# Side-chain substitutions in a minibinder against an SRR1-like domain

A lone tryptophan stands out in the binding site of the target, an SRR1-like domain-containing protein from leotiomyceta. Much of the remaining site is made of loops, with charged residues contributed by helices. The binder is a helical miniprotein of 77 residues. All structures and outcomes described here are computed, and none is measured in the laboratory.

Target sequence: MPHAVEVERTTQSKRTSKTKVSSSRDLRQLQNLYNDTRDRYAGSSLAIAITHLLESKANPTVKRIVSLGLGSLKSTDQSRRLKQLTIFLAIAEQIKLRQPKLEIYAQDPSFSKTDEAFLQSLGVNILSTPSATELGDAAQYIDDSTLVYCPFLTLEAYELLFATGAVKFFIGDDFDALRVKWPKRSSGWNEVEALSRRFVQGLRKRIISGGDDFWDVEDKPFPMAMYFSAVQRQQDRQTKAKL

Starting binder sequence: MERLSREERQRRLRRVPVLNREQIAEAEAFIDRQQAESGDRASLDDIVRAYAERYGDENPDYDREVLRAVFDALRAA

Backbone model:
């Protein structure tokens, strides 16, 4: 606890000075932990699965990726949050191989200045929202060329996101797995079923497999899936016609 | 203070207006710990103060909003 504040006359000015030194140490610590997590991801079955999934020619073309709901890295569940971030950035790096101008964004109302500085150092553009009940600046970046990375959102956040009508390609919770998290006929089951029927049922689904060698039991990992609209591009038909 | 059933608690927490459900789980655990240490006597203000002492106050209005929403969802009244 901050008993050192009691020795000093000022409560805020000394904290500001110590926060500056602490922020530099915090950024070095985050970088080290992220590097370790990234190395663990690179050798995992999850990395293989996601690489193969992103190579599919059925995937929509992506000009930007937007992460929603990463959360703050200041929490005691920091390891879990770094794993979620690592997957996001691995997806972005894979897409950049074919889309070198890929724009990378993240938005979460809980981001601290340390979180923002760290993410910016990794090439992530930070978007603002005034609250957890508004989509904020991210709404302007979600269109037919956007991959939304949004696992682990609340049901209210998913409803907010999907109600825009703009989400055509996303990686999020596996909604079949999410529905059966609750007993049949419970309010939770009904809420997920209704959300899935309105927004998700009409999309193609690709299960994201693997991850036992990446997630720890303490992380309470939850299944993810890729969802996208099945609309075929005109260019694909022209290419085949020339055979 | 009356404790909610597990099912009722989960139902209320599903609709807490926060983007990240892991942040809700962290807030719930933190509040539970504070109440266990206080014999269920910690006020929201006590919890917010303890939270800021442990995790800092870089985003104090948002932290209070999350803690308030979870605190209210966990109460029987």
């Amino acid at each position: 606890m901050p008993h050192a504040v009691e020795v000093e006359r000022t409560t805020q000015s000394k904290r500001t000075s110590k926060t500056k030194v602490s922020s530099s140490r915090d950024l070095r610590q985050l970088q080290n932990l992220y590097n370790d997590t990234r190395d663990r991801y690179a050798g995992s079955s999850l990395a293989i699965a996601i690489t193969h999934l992103l190579e599919s020619k059925a995937n929509p073309t992506v000009k930007r990726i937007v992460s929603l709901g990463l959360g703050s890295l200041k929490s005691t569940d920091q390891s879990r949050r770094l794993k979620q971030l690592t997957i996001f950035l691995a997806i972005a790096e894979q897409i950049k191989l074919r889309q070198p101008k890929l724009e990378i964004y993240a938005q979460d109302p809980s981001f601290s200045k340390t979180d923002e500085a760290f993410l910016q150092s990794l090439g992530v553009n930070i978007l603002s929202t005034p609250s957890a009940t508004e989509l904020g600046d991210a709404a302007q970046y979600i269109d037919d060329s956007t991959l939304v990375y949004c696992p682990f959102l609340t049901l209210e956040a998913y409803e907010l996101l999907f109600a825009t009508g703009a989400v055509k390609f996303f990686i999020g919770d596996d909604f079949d797995a999410l529905r059966v998290k609750w007993p049949k006929r419970s309010s939770g089951w009904n809420e997920v079923e209704a959300l899935s029927r309105r927004f998700v049922q009409g999309l193609r689904k690709r299960i994201i497999s693997g991850g036992d060698d990446f997630w720890d039991v303490e992380d309470k990992p939850f299944p993810m899936a890729m969802y996208f609209s099945a609309v075929q591009r005109q260019q694909d038909r022209q290419t085949k016609a020339k055979l | 203070m009356e404790r909610l059933s597990r099912e009722e608690r989960q139902r209320r927490l599903r609709r807490v207006p926060v983007l990240n459900r892991e942040q809700i789980a962290e807030a719930e655990a933190f509040i539970d710990r504070q109440q266990a240490e206080s014999g269920d006597r910690a006020s929201l203000d006590d919890i917010v103060r303890a939270y800021a002492e442990r995790y800092g106050d870089e985003n104090p209005d948002y932290d209070r909003e999350v803690l308030r929403a979870v605190f209210d969802a966990l109460r029987a009244a």

Each trial modifies the best design so far and is compared with it.

## Trial 1: Arg15Ser/Tyr62Ala

Binder Arg15, in helix 1, grazes target Glu156, while Tyr62, in helix 4, rests against target Pro109 and Ser110. The predicted change in binding is a decrease, and the starting design stays. The variant cannot be placed reliably on the target. Losing an aromatic ring against proline is a plausible cause, but neither substitution is isolated.

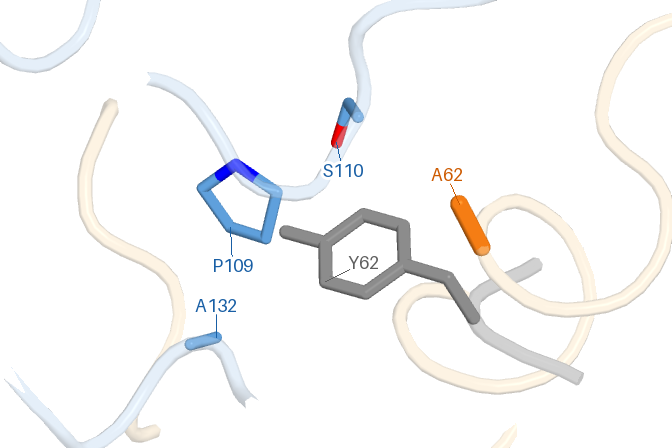
Tyr62Ala near target Pro109, Ser110 and Ala132, with the old side chain gray, the new one orange and target residues blue. In every panel, a dashed line is a polar contact in that particular model; the description keeps to bonds found in a majority of the models.

## Trial 2: Arg14Asn

Binder Arg14, in helix 1, lies against target Trp182 and Gly188, hydrogen-bonds to Ser187 and forms a salt bridge with Glu191. When asparagine takes its place, predicted affinity roughly holds, and the substitution is not adopted. Asn14 keeps only the tryptophan contact, which binder Gln10 now shares. The arginine's polar contacts therefore seem dispensable or readily offset.

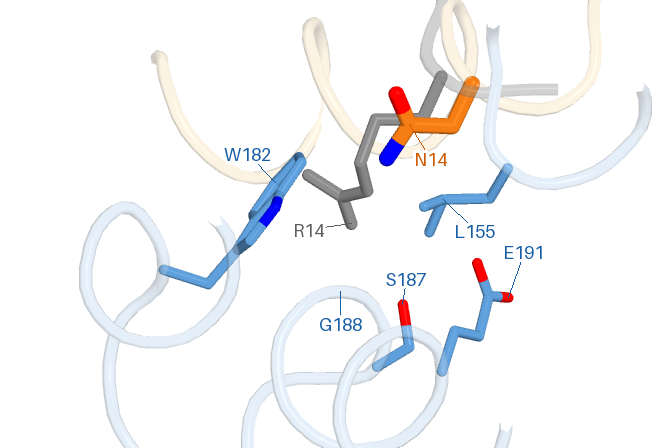
Arg14Asn beside target Trp182, Ser187, Gly188 and Glu191.

## Trial 3: Asn20Ser/Tyr55Phe

Binder Asn20, in the loop after helix 1, hydrogen-bonds to the backbone of target Gly69, and Tyr55, in helix 3, leans on target Thr76. The binder bearing both substitutions is predicted to bind better and becomes the best design so far.

Ser20 makes only light contacts, and Phe55 stays against Thr76. Elsewhere, binder Arg15 gains a salt bridge with target Glu191, and binder Leu19 adds a backbone hydrogen bond to target Thr154. The smaller serine may let the loop settle closer, although the gain belongs to the pair.

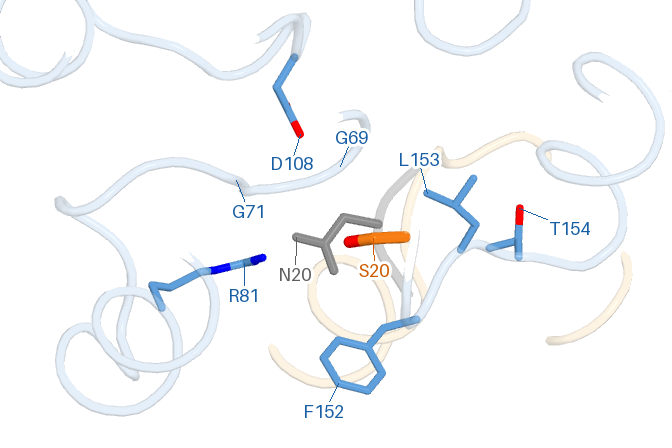
Asn20Ser among target Gly69, Arg81, Phe152, Leu153 and Thr154.

## Trial 4: Gln23Glu/Tyr62Phe

Binder Gln23, in helix 2, hydrogen-bonds to target Asp108, and Tyr62 covers target Pro109 and Ser110. The pair greatly harms predicted binding and is dropped. No dependable model of the complex emerges. Glutamate may be repelled by Asp108, but a cost from removing the tyrosine hydroxyl cannot be excluded.

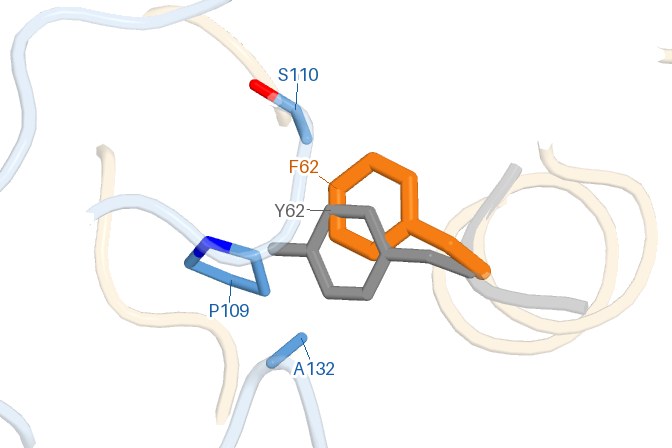
Tyr62Phe near target Pro109, Ser110 and Ala132.

## Trial 5: Gln23Phe/Asn59Asp

Binder Gln23, the partner of target Asp108, changes together with Asn59, a loop residue that hydrogen-bonds to the backbone of target Pro109. With these substitutions, the binder is expected to bind far less tightly, and neither is kept. Its placement is uncertain. Neither phenylalanine nor charged aspartate can donate a side-chain hydrogen bond as an amide does, so either could be responsible.

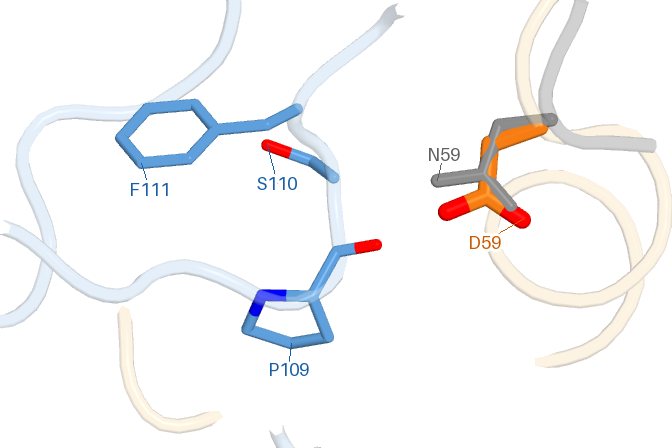
Asn59Asp laid onto the earlier design's pose, beside target Pro109, Ser110 and Phe111.

## Trial 6: Leu19Tyr

Binder Leu19 sits against target Gly69, Asp108, Pro109 and Leu153, with its backbone bonded to Thr154. As a result of the change to tyrosine, predicted affinity is gained, and this variant becomes the best design so far.

Tyr19 gives up Leu153 but reaches target Leu68, Gln107 and Ala132, and it hydrogen-bonds to Gln107 and the backbone of Glu134. Its backbone pairing with Thr154 survives. The pocket appears to suit a longer side chain whose ring fills space and whose hydroxyl finds polar partners.

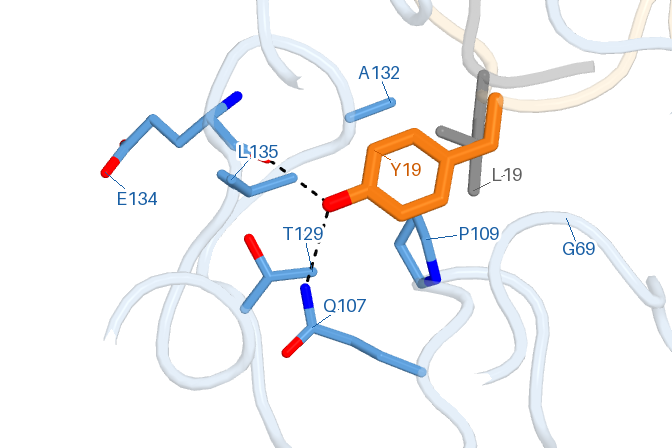
Leu19Tyr among target Gly69, Gln107, Pro109, Ala132 and Glu134.

## Trial 7: Arg11His

Binder Arg11, in helix 1, only brushes target Ser187. Computed binding shows essentially no change with histidine, so arginine stays. His11 hydrogen-bonds to Ser187, while binder Glu7 loses its bond to that residue's backbone. The exchange may simply cancel out.

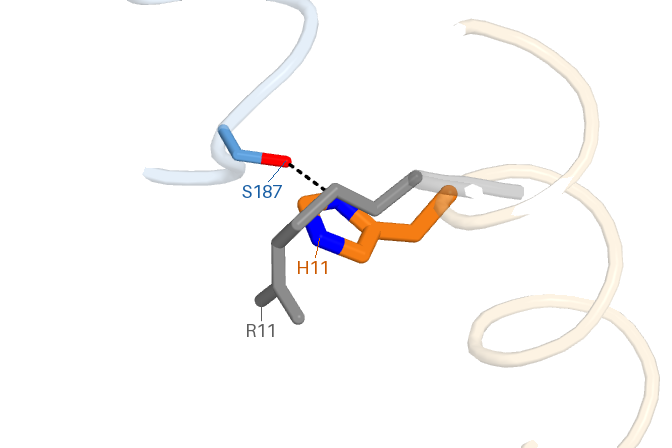
Arg11His beside target Ser187.

## Trial 8: Val18Met

Binder Val18, in the loop, hydrogen-bonds through its backbone to target Thr154. When methionine is introduced, predicted affinity falls sharply, and valine is retained. The backbone bond persists, but binder Glu7, Ser20 and Glu22 lose contacts with target Ser187, Gly69 and Arg81, respectively. Valine, which branches close to the backbone, may hold the loop in a shape that flexible methionine does not.

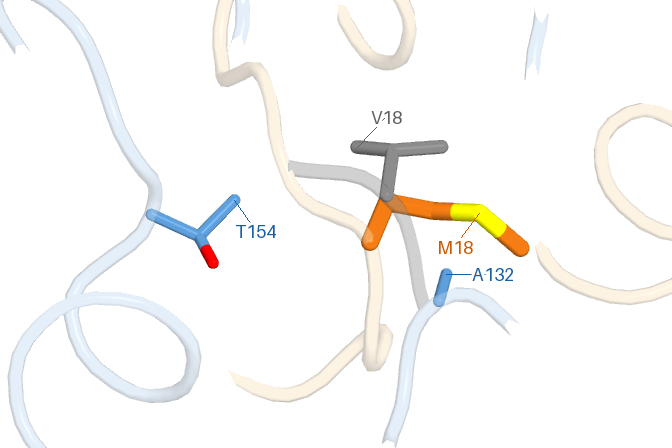
Val18Met near target Ala132 and Thr154.

## Trial 9: Val18Met/Tyr62Lys

Binder Val18 bonds to target Thr154, and Tyr62 lies on target Pro109 and Ser110. The doubly substituted binder is predicted to bind worse than the best design so far and is set aside. Met18 keeps the backbone bond, Lys62 trades the ring's packing for a hydrogen bond to the backbone of target Phe111, and binder Gln23 switches from target Asp108 to Ser110. The loss is milder than with Val18Met alone, suggesting that lysine partly compensates in this background.

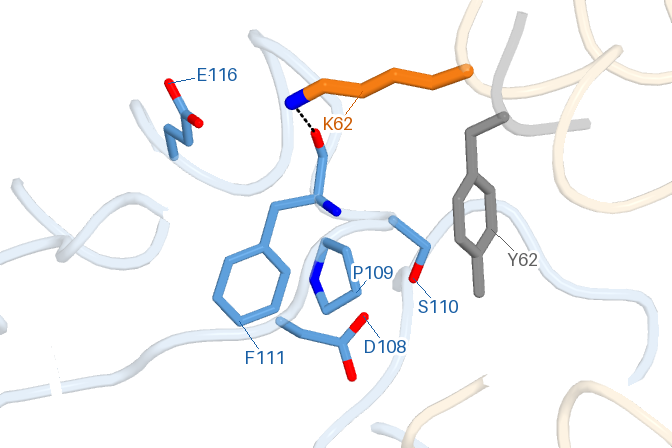
Tyr62Lys near target Asp108, Pro109, Ser110 and Phe111.

## Trial 10: Val16Ile/Val18Met

Binder Val16, in the same loop as Val18, has no lasting target contact, whereas Val18 bonds to target Thr154. Together the substitutions severely weaken modelled binding and are discarded. Ile16 skims target Thr154 and Glu156. The contacts lost with Val18Met alone disappear again, so methionine could account for much of the effect.

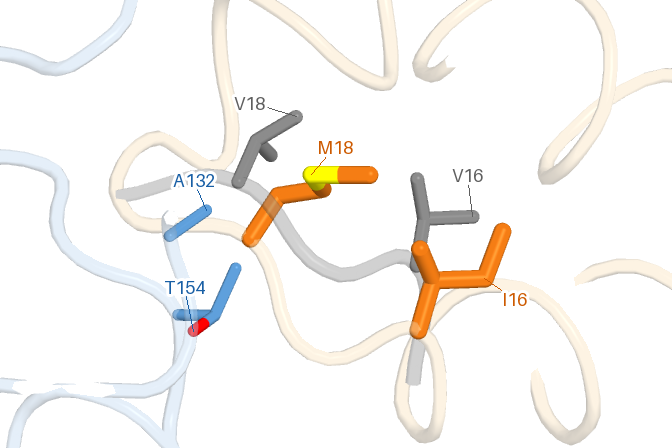
Val16Ile and Val18Met near target Ala132 and Thr154.

## Trial 11: Arg21Leu/Ile24Leu

In helix 2, binder Arg21 lies along target Phe152 and Thr154, hydrogen-bonds to the backbones of Phe152 and Leu153, and forms a salt bridge with Asp173. Binder Ile24 scarcely reaches Thr154. With leucine at both positions, the binder is expected to bind much less tightly, and the pair is rejected.

Leu21 preserves the packing and the backbone pairing with Phe152 but loses the Leu153 hydrogen bond and the salt bridge. Leu24 remains peripheral. Loss of arginine's charged tip is the likelier cause, though it is not tested alone.

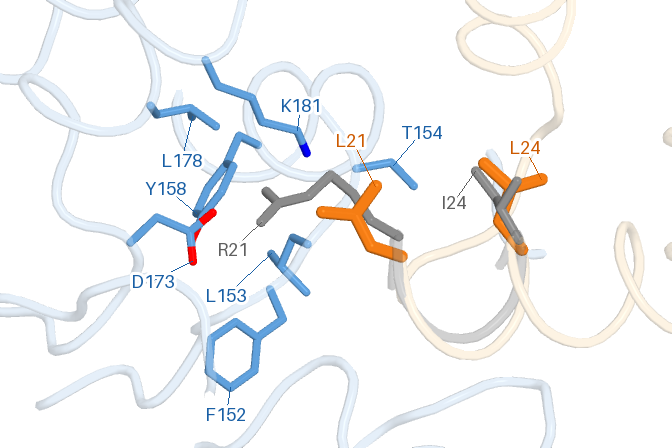
Arg21Leu and Ile24Leu near target Phe152, Leu153, Thr154 and Asp173.

## Trial 12: Arg49Ala/Ala69Arg

Neither binder Arg49, in helix 3, nor Ala69, in helix 4, steadily touches the target. As a result of these substitutions, predicted affinity is lost, and they are not carried forward. Ala49 stays clear of the target, Arg69 grazes target Ala132, and binder Tyr19 loses contact with target Leu68. Other contacts come and go without clearly explaining the result.

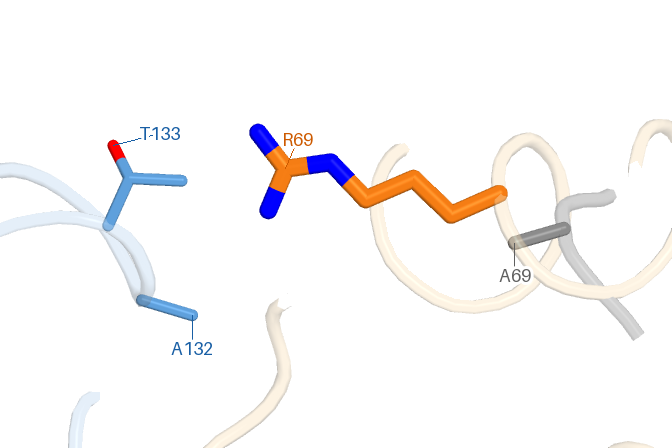
Ala69Arg near target Ala132 and Thr133.

## Trial 13: Val18Met/Arg49Ala

Binder Val18 bonds to target Thr154, while Arg49 has no regular partner on the target. The computed change in binding is a large decrease, and the best design so far stands. Met18 retains its backbone bond, but binder Tyr19, Ser20 and Glu22 lose contacts with target Leu68, Gly69 and Arg81, respectively. This resembles Val18Met alone and says little about Arg49Ala.

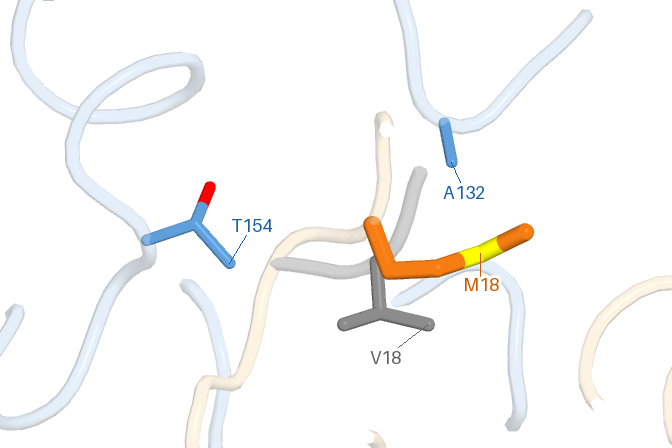
Val18Met beside target Ala132 and Thr154.

## Trial 14: Val16Ile

Binder Val16, which lacks a steady target contact, now changes alone. When isoleucine replaces it, predicted affinity falls, so valine stays. Ile16 lightly touches target Thr154 and Glu156, while binder Ser20 and Glu22 lose their contacts with target Gly69 and Arg81. Even a little added bulk may alter how the loop sits.

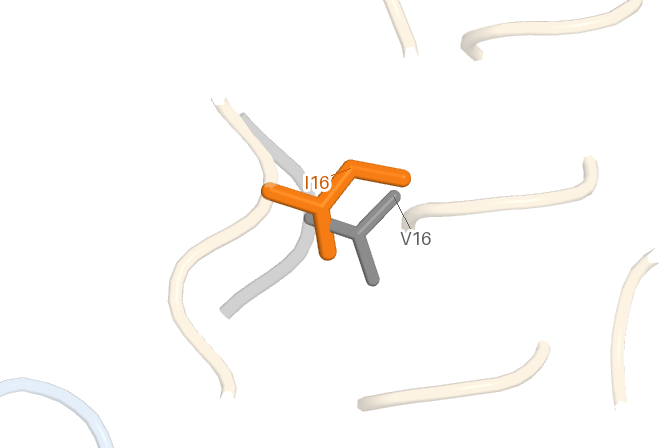
Val16Ile, with no target residue close enough to be drawn.

## Trial 15: Glu26Tyr

Binder Glu26, in helix 2, forms a salt bridge with target Arg81 while lying near the like-charged Asp77. The binder bearing tyrosine is predicted to bind far worse than the best design so far and is dropped. Tyr26 rests on target Thr76, and Arg81 loses its salt bridges to both this position and binder Glu22. Charge pairing apparently outweighs any relief from repulsion by Asp77.

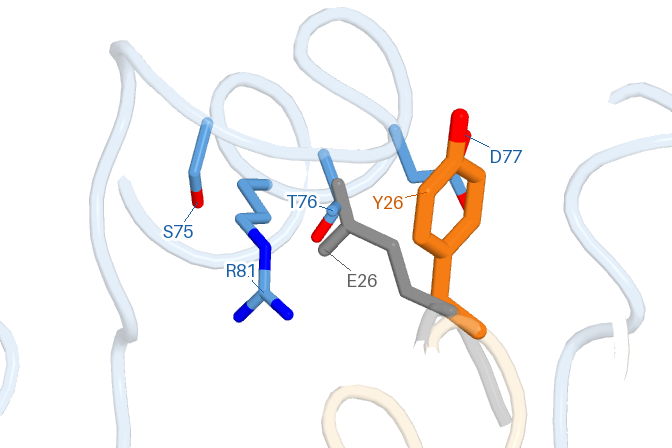
Glu26Tyr near target Ser75, Thr76, Asp77 and Arg81.

## Trial 16: Val16Ile/Arg54Gln

Binder Val16 and Arg54, the latter in helix 3, both lack persistent target contacts. The pair hurts predicted binding and is not kept. Ile16 finds no steady partner, Gln54 brushes target Thr76, and binder Glu22 loses contact with target Arg81 and Phe152. The decline resembles that of Val16Ile alone, so Arg54Gln may contribute little.

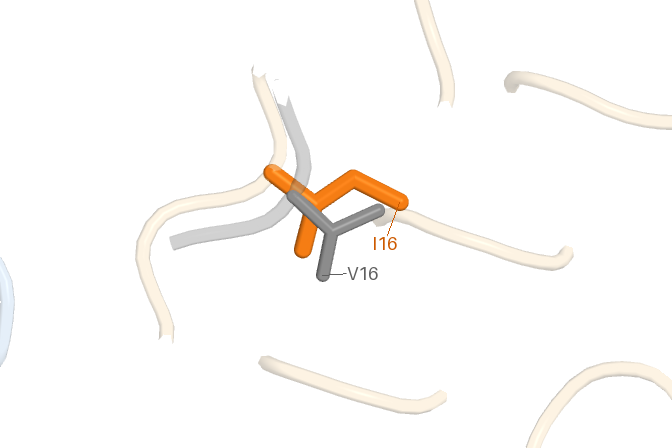
Val16Ile, with no target residue near enough to appear.

## The resulting design

The best design overall carries Leu19Tyr/Asn20Ser/Tyr55Phe and is predicted to bind far better than the starting design, with a confidently modelled interface.

Final binder sequence: MERLSREERQRRLRRVPVYSREQIAEAEAFIDRQQAESGDRASLDDIVRAYAERFGDENPDYDREVLRAVFDALRAA

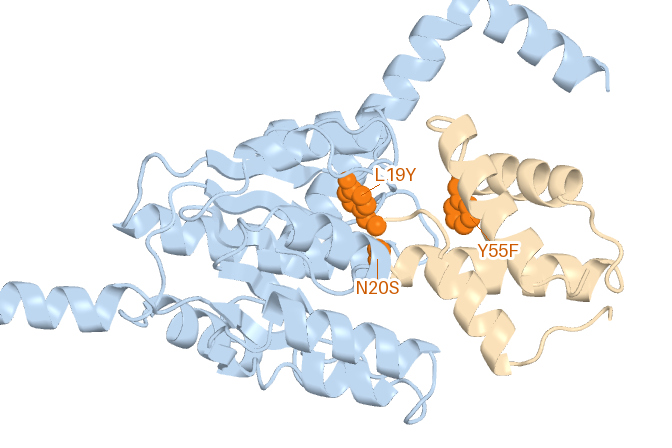
The whole final complex, with the target pale blue, the binder pale orange and the side chains that differ from the start as orange spheres.

## What the target wants from a binder

The predictions favor a binder loop whose backbone bonds to target Thr154 and whose position 19 offers an aromatic ring with a polar tip to target Gln107 and Glu134. Leu19Tyr is the only gain traced to a single substitution, while Ser20 and Phe55 are supported as a pair. Valine is preferred over isoleucine at binder position 16 and especially over methionine at 18, although neither valine side chain has a steady target partner.

In helix 2, the predictions favor complementary charges, with binder Glu22 and Glu26 facing target Arg80 and Arg81, and probably Arg21 facing target Asp173. Paired substitutions tentatively support hydrogen-bond donors at binder positions 23 and 59, and keeping Tyr62 against target Pro109. Binder positions 11 and 14 tolerate the replacements tried, despite the many contacts of Arg14 around target Trp182. The changes to avoid are enlarging the loop valines, replacing the salt-bridging residues of helix 2 with uncharged ones and, probably, placing an acid beside target Asp108.